Designing a nanobody against a SiaC family protein

The starting design is a nanobody of 122 residues that rests its three CDR loops against a mostly helical face of its target, a SiaC family regulatory phosphoprotein domain-containing protein from Bacteroidales. Every structure and binding effect described here is a prediction drawn from computer models of the complex, not a measurement.

Target sequence: MGFLVEETKITPFVSIEEGKITMKGRSIPEDSFEFYDPVLRACQDYVLNPPPNTEIIIHLDYVNSGSKKFLTNILTVFEGSYLQGNNYSIKWYYDVDDESIHDLGNDLKGIIKIPIQVILCDD

Starting nanobody: DVQLVESGGGSVQAGGSLRLSCAASGRTSAIAAMAWFRQAPGKEREFVVAINVYSGSTSYADSVKGRFTISVDNAKDTVYLQMNSLKPEDTAVYYCAADYSGLLGFGDYDYWGLGTQVTVSS

Residues are numbered sequentially along each chain, not by an antibody scheme. In CDR1, Arg27 forms a salt bridge with target Asp31, Ser29 hydrogen-bonds to target Asp37, and Ala30 lies against target Phe33 and Phe70. CDR2 reaches target Gln44 through Tyr54. In CDR3, Tyr100 shares the two target phenylalanines, Asp99 and Asp110 pair with target Lys69, and Leu103 rests on target Thr72 and Ile111. Backbone hydrogen bonds tie CDR1 and CDR3 to target Asn73. Each variant edits the best nanobody so far, called the parent, and is compared with it.

The first variant combines Y100F, D108N and D110E, and predicted binding is reduced. The pose shifts, leaving the binder's Phe100 away from target Phe33 and Phe70, while Glu110 fails to keep the salt bridge to target Lys69. Asn108 makes no lasting contact, and Ala30 also loses its hold. Even conservative edits can move a binder, though these cannot be judged separately. The parent is kept.

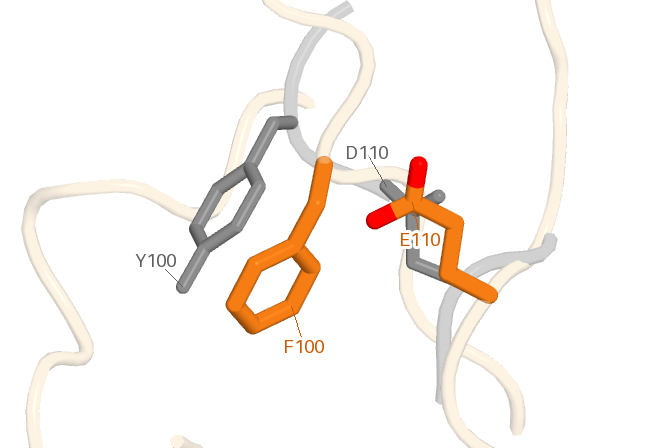
Y100F and D110E, with the old binder laid onto the new pose, old side chains in gray and new ones in orange; target residues, blue in the close-ups, are too distant to be drawn here. Each close-up shows one of several predicted models, with close polar atoms joined by dashes; the text follows the consensus of the predictions, so the two can differ.

Next come S29Y, Y54N and G105D, which together are expected to enhance affinity. Tyr29 trades the serine's bond to target Asp37 for packing against target Arg41 and a backbone hydrogen bond to Gln44. Asn54 leaves target Gln44, hydrogen-bonds to Asn73 and Thr76, and fits against Thr76 and Val77. Position 105 stays clear of the target. Elsewhere, the binder's Ala32 and Ser55 gain contacts as Arg27, Ala30 and Ser101 give some up. The new CDR1 and CDR2 contacts plausibly explain the gain, though no edit is isolated. This variant becomes the parent.

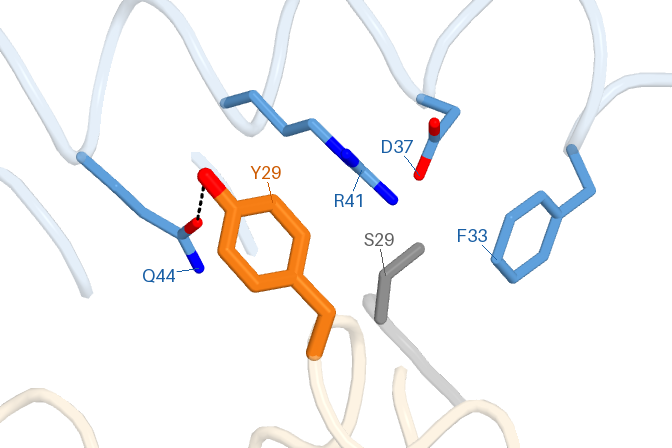
S29Y beside target Phe33, Asp37, Arg41 and Gln44.

N54T alone is computed to be strongly unfavorable. The model can no longer place the nanobody reliably. Asparagine's amide can both donate and accept hydrogen bonds, and threonine, shorter and branched near the backbone, probably cannot span target Asn73 and Thr76 in the same way. Asn54 stays.

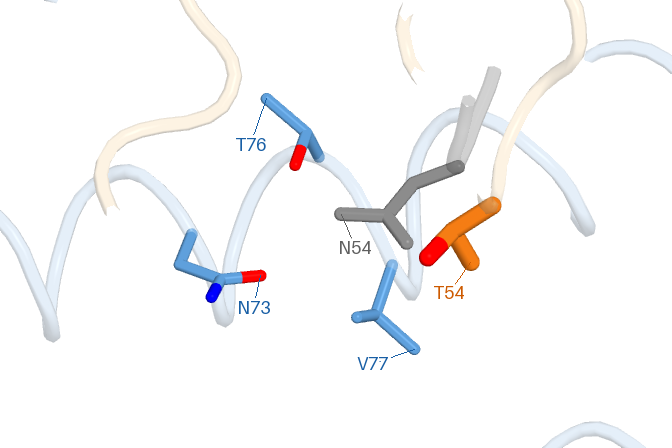
N54T with target Asn73, Thr76 and Val77.

With L103N in CDR3, predicted binding is reduced. Leucine lies snugly on target Thr72 and Ile111, whereas asparagine only grazes them. The two side chains are similar in size, so the likely problem is a polar amide on a surface that suits hydrocarbon. The edit is dropped.

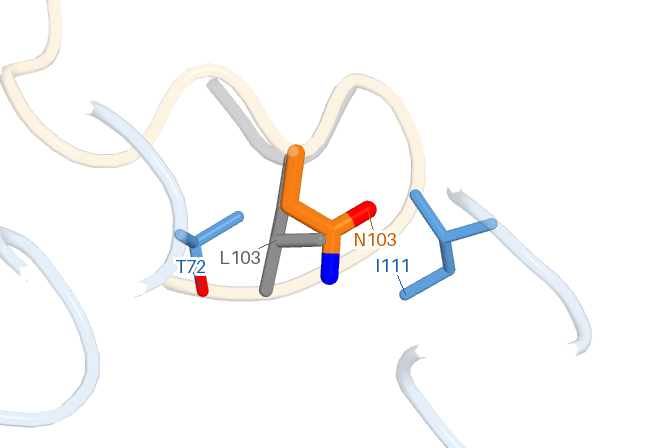
L103N next to target Thr72 and Ile111.

Y29F removes just a hydroxyl group and is expected to help. Where the tyrosine leaned on target Arg41 and bonded to Gln44 through the backbone, the phenylalanine spreads across Asp37, Leu40 and Arg41. The binder's Ala30 also returns to target Phe70. Charged residues have nonpolar stems, and a plain ring seems to settle more easily among these and the leucine. Phe29 is carried forward.

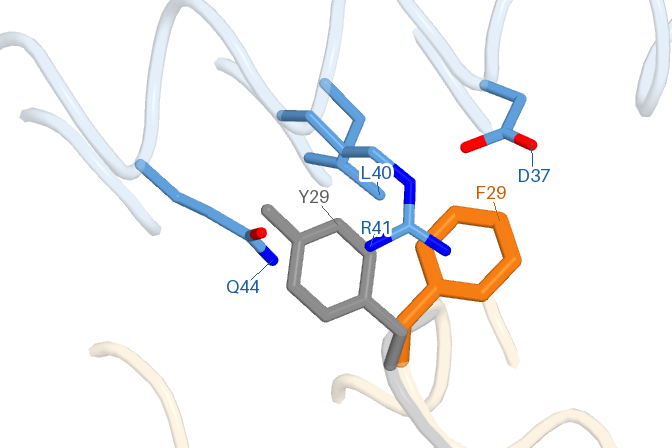
Y29F among target Asp37, Leu40, Arg41 and Gln44.

Combining F29M, A32R and N54D is expected to reduce affinity sharply. No dependable pose emerges, so only the parent's contacts can guide us. Methionine replaces the flat ring at 29, arginine brings bulk where Ala32 sits close to target Asn73, and aspartate lacks the hydrogen-bond donor of Asn54. Any of these could be responsible, and none is kept.

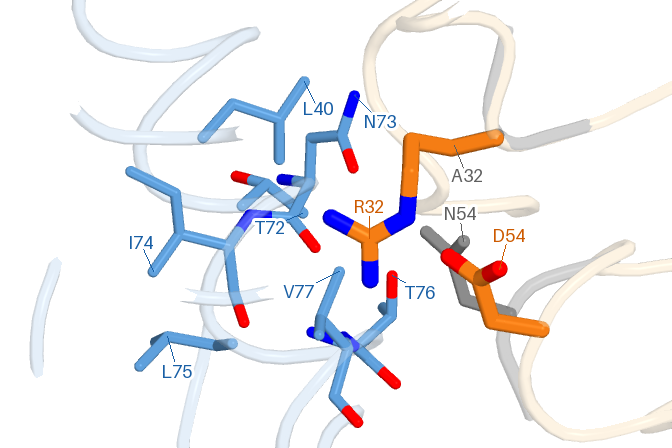
N54D and A32R laid onto the parent's pose, near target residues including Leu40, Asn73, Thr76 and Val77.

The set A32P, Y100L and Y111F is computed to be highly unfavorable. Pro32 still touches target Asn73, but Leu100 lies against target Lys69, without the tyrosine's contact with Phe33 or its backbone bond to Asn73. The binder's Phe111 loses an already faint contact with target Phe33, and its Phe29 slips off target Leu40. Weaker aromatic packing is a reasonable suspect, although proline may also strain CDR1. The parent stands.

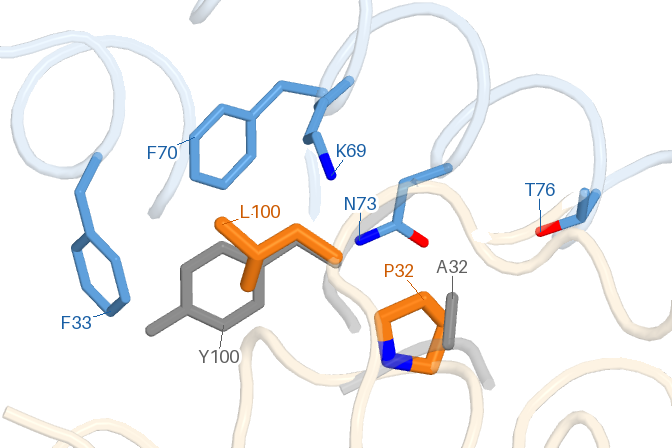
Y100L and A32P with target Phe33, Lys69, Phe70, Asn73 and Thr76.

For N54D, Y100H and L103Y together, predicted binding is greatly reduced. The nanobody's placement becomes uncertain. The variant puts a charge near target Asn73 and Thr76, a smaller, more polar ring by Phe33, and a bulkier side chain at Thr72 and Ile111. With all these sites disturbed at once, the cause is unresolved, and the edits are discarded.

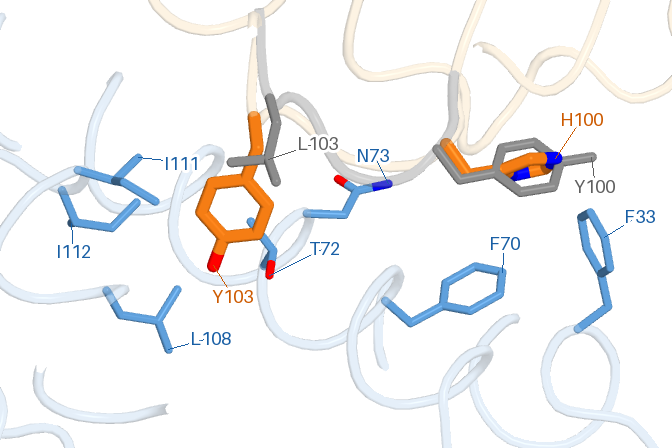
L103Y and Y100H laid onto the parent's pose, with target residues including Phe33, Phe70, Thr72 and Ile111.

The single edit D99Y is expected to hurt badly. In this parent, Asp99 only brushes target Lys69, yet with tyrosine there the model finds no convincing pose. So faint a contact does not explain the result; the large ring may crowd the interface or reshape CDR3. Asp99 remains.

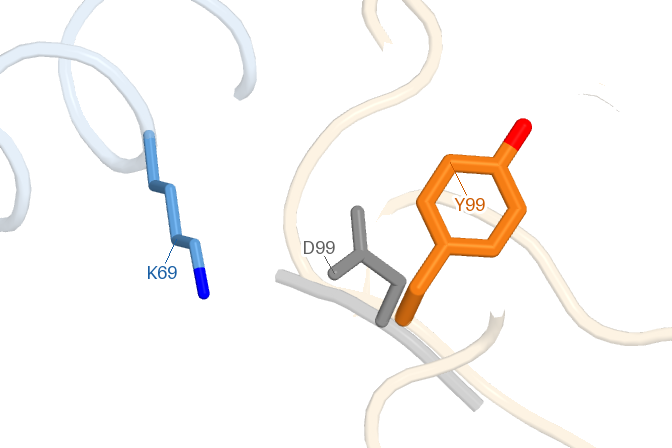
D99Y near target Lys69.

S57R, S101D and Y111W are made together, and predicted binding is improved. Ser57 hardly reaches the target, but the longer Arg57 forms a salt bridge with target Glu79 and hydrogen-bonds to the backbone of target Ile111. Asp101 stays against target Lys69 and exchanges a backbone bond with Asn73 for a hydrogen bond to Thr72. The binder's Trp111 covers target Phe33, which the tyrosine only skimmed. Asn52 and Gly102 gain hydrogen bonds to target Thr76 and Thr72, respectively, while Ala30 leaves target Phe70. The credit belongs to the set, which becomes the new parent.

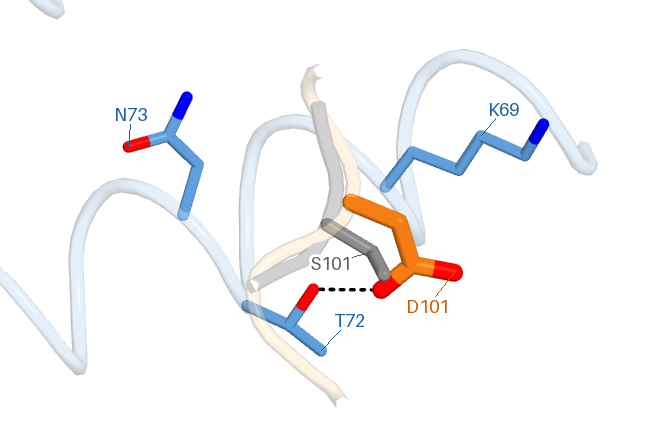
S101D with target Lys69, Thr72 and Asn73.

D99G leaves predicted binding essentially unchanged. In the current parent Asp99 forms a salt bridge with target Lys69; glycine gives this up, and the binder's Asn52 loses its bond to target Thr76. The bridge appears dispensable, perhaps because the binder's Asp101 and Asp110 lie near the same lysine. That makes bulk a likelier explanation than lost charge for the D99Y result. With nothing gained, the parent is retained.

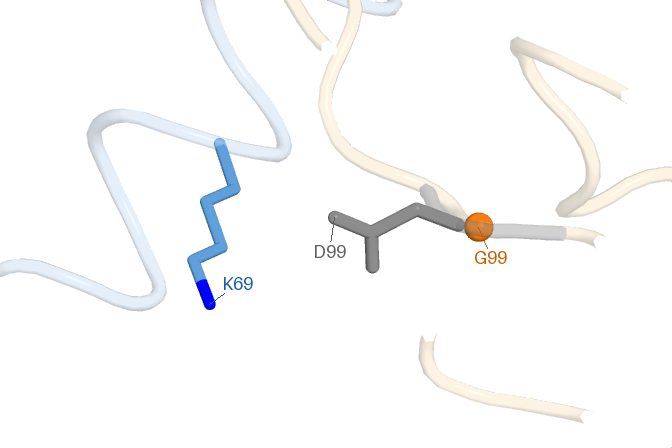
D99G beside target Lys69.

A large drop in affinity is expected from D101L. Aspartate lies against target Lys69 and hydrogen-bonds to Thr72, and with leucine no trustworthy pose remains. Both serine and aspartate have been accommodated here, which suggests a need for a small polar side chain more than for charge itself. Asp101 is kept.

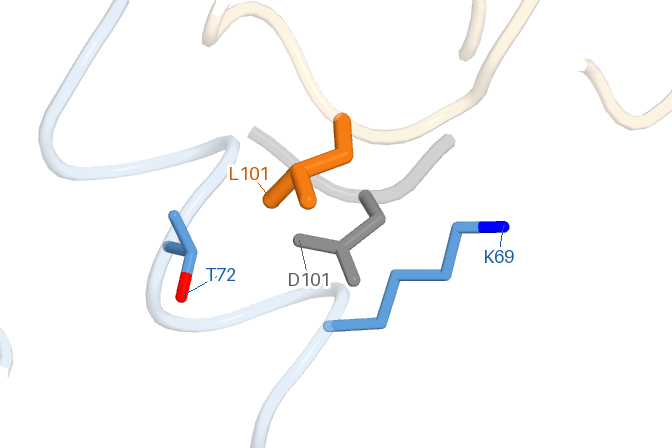
D101L with target Lys69 and Thr72.

L103N, now made in the current parent, is computed to be very unfavorable. Here leucine nestles against target Leu108 as well as Thr72 and Ile111, and asparagine holds none of them. The binder's Asn52, Asp99 and Asp101 lose polar bonds too. The penalty is larger than before, possibly because the leucine now fills more of the hydrophobic patch and steadies the surrounding interface. Leu103 stays.

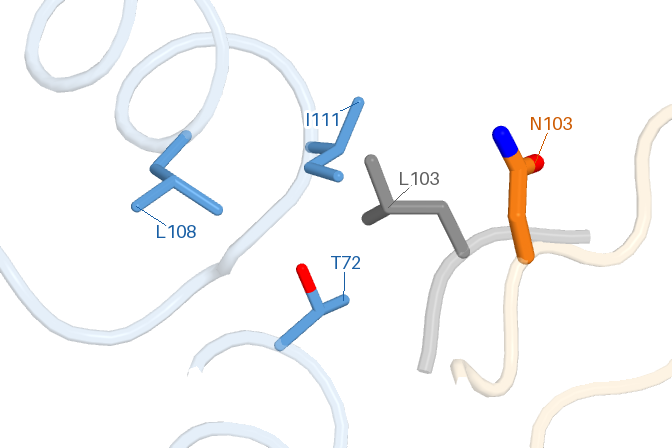
L103N facing target Thr72, Leu108 and Ile111.

Restoring the starting serine with F29S is expected to reduce affinity. Ser29 recovers its hydrogen bond to target Asp37, but forfeits the ring's packing across Asp37, Leu40 and Arg41, along with a backbone bond to Gln44. The binder's Arg27 and Ala30 resume their starting contacts, while Asp99 and Tyr100 let go of target Lys69. A small polar group apparently cannot replace the ring's broad surface, and Phe29 is retained.

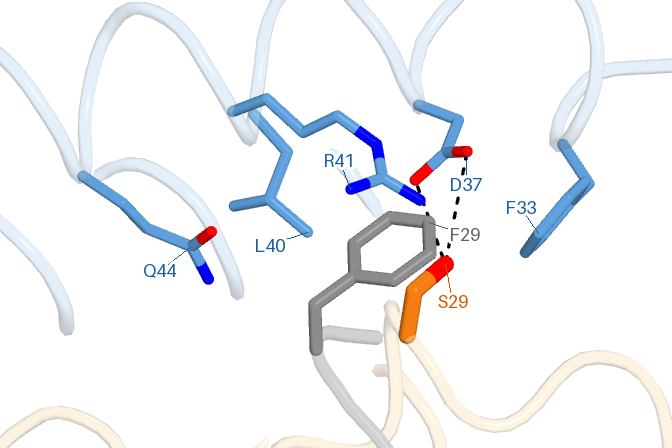
F29S with target Phe33, Asp37, Leu40, Arg41 and Gln44.

G102L is expected to hurt severely. Gly102 hydrogen-bonds to target Thr72 through its backbone, and the leucine variant yields no credible pose. Glycine allows close approach and unusual backbone angles, and leucine may deny the loop either. The edit is not adopted.

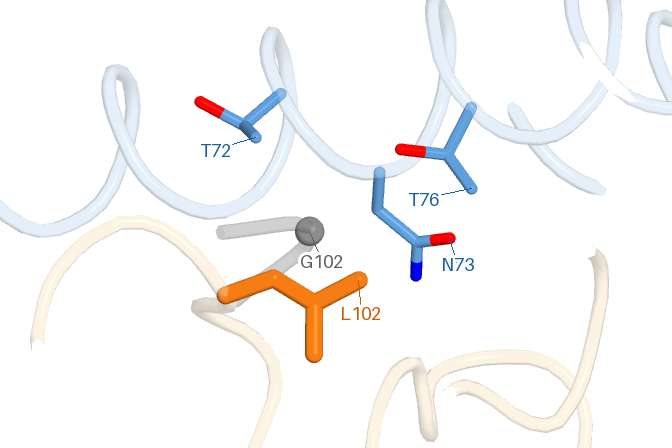
G102L near target Thr72, Asn73 and Thr76.

The best design overall is the one produced by S57R, S101D and Y111W. Relative to the start it also carries S29F, Y54N and G105D. Its predicted binding is greatly improved, and its interface is modelled with confidence.

Final nanobody: DVQLVESGGGSVQAGGSLRLSCAASGRTFAIAAMAWFRQAPGKEREFVVAINVNSGRTSYADSVKGRFTISVDNAKDTVYLQMNSLKPEDTAVYYCAADYDGLLDFGDYDWWGLGTQVTVSS

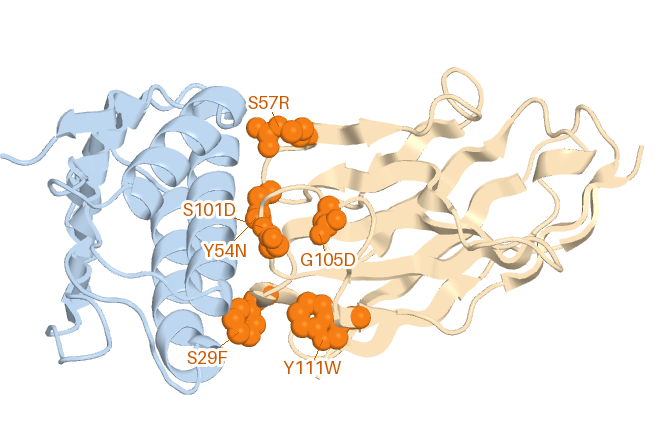
The final complex, with the target in pale blue, the binder in pale orange, and side chains that differ from the start as orange spheres.

For this target, the predictions favor nonpolar packing around a polar center. Single edits support phenylalanine at binder position 29, across target Asp37, Leu40 and Arg41, and leucine at 103, on target Thr72, Leu108 and Ile111. They also support compact residues along the central helix: asparagine at 54 for target Asn73 and Thr76, a small polar residue such as aspartate at 101 for Lys69 and Thr72, and glycine at 102. Evidence from combined edits favors keeping Tyr100 and Trp111 against target Phe33, Arg57 toward target Glu79, and Asp110 toward target Lys69. Position 99 can do without its charge.

The predictions argue against serine at 29, threonine at 54, tyrosine at 99, leucine at 101 or 102, and asparagine at 103. Added bulk is expected to help only where the target has room for it and a matching surface.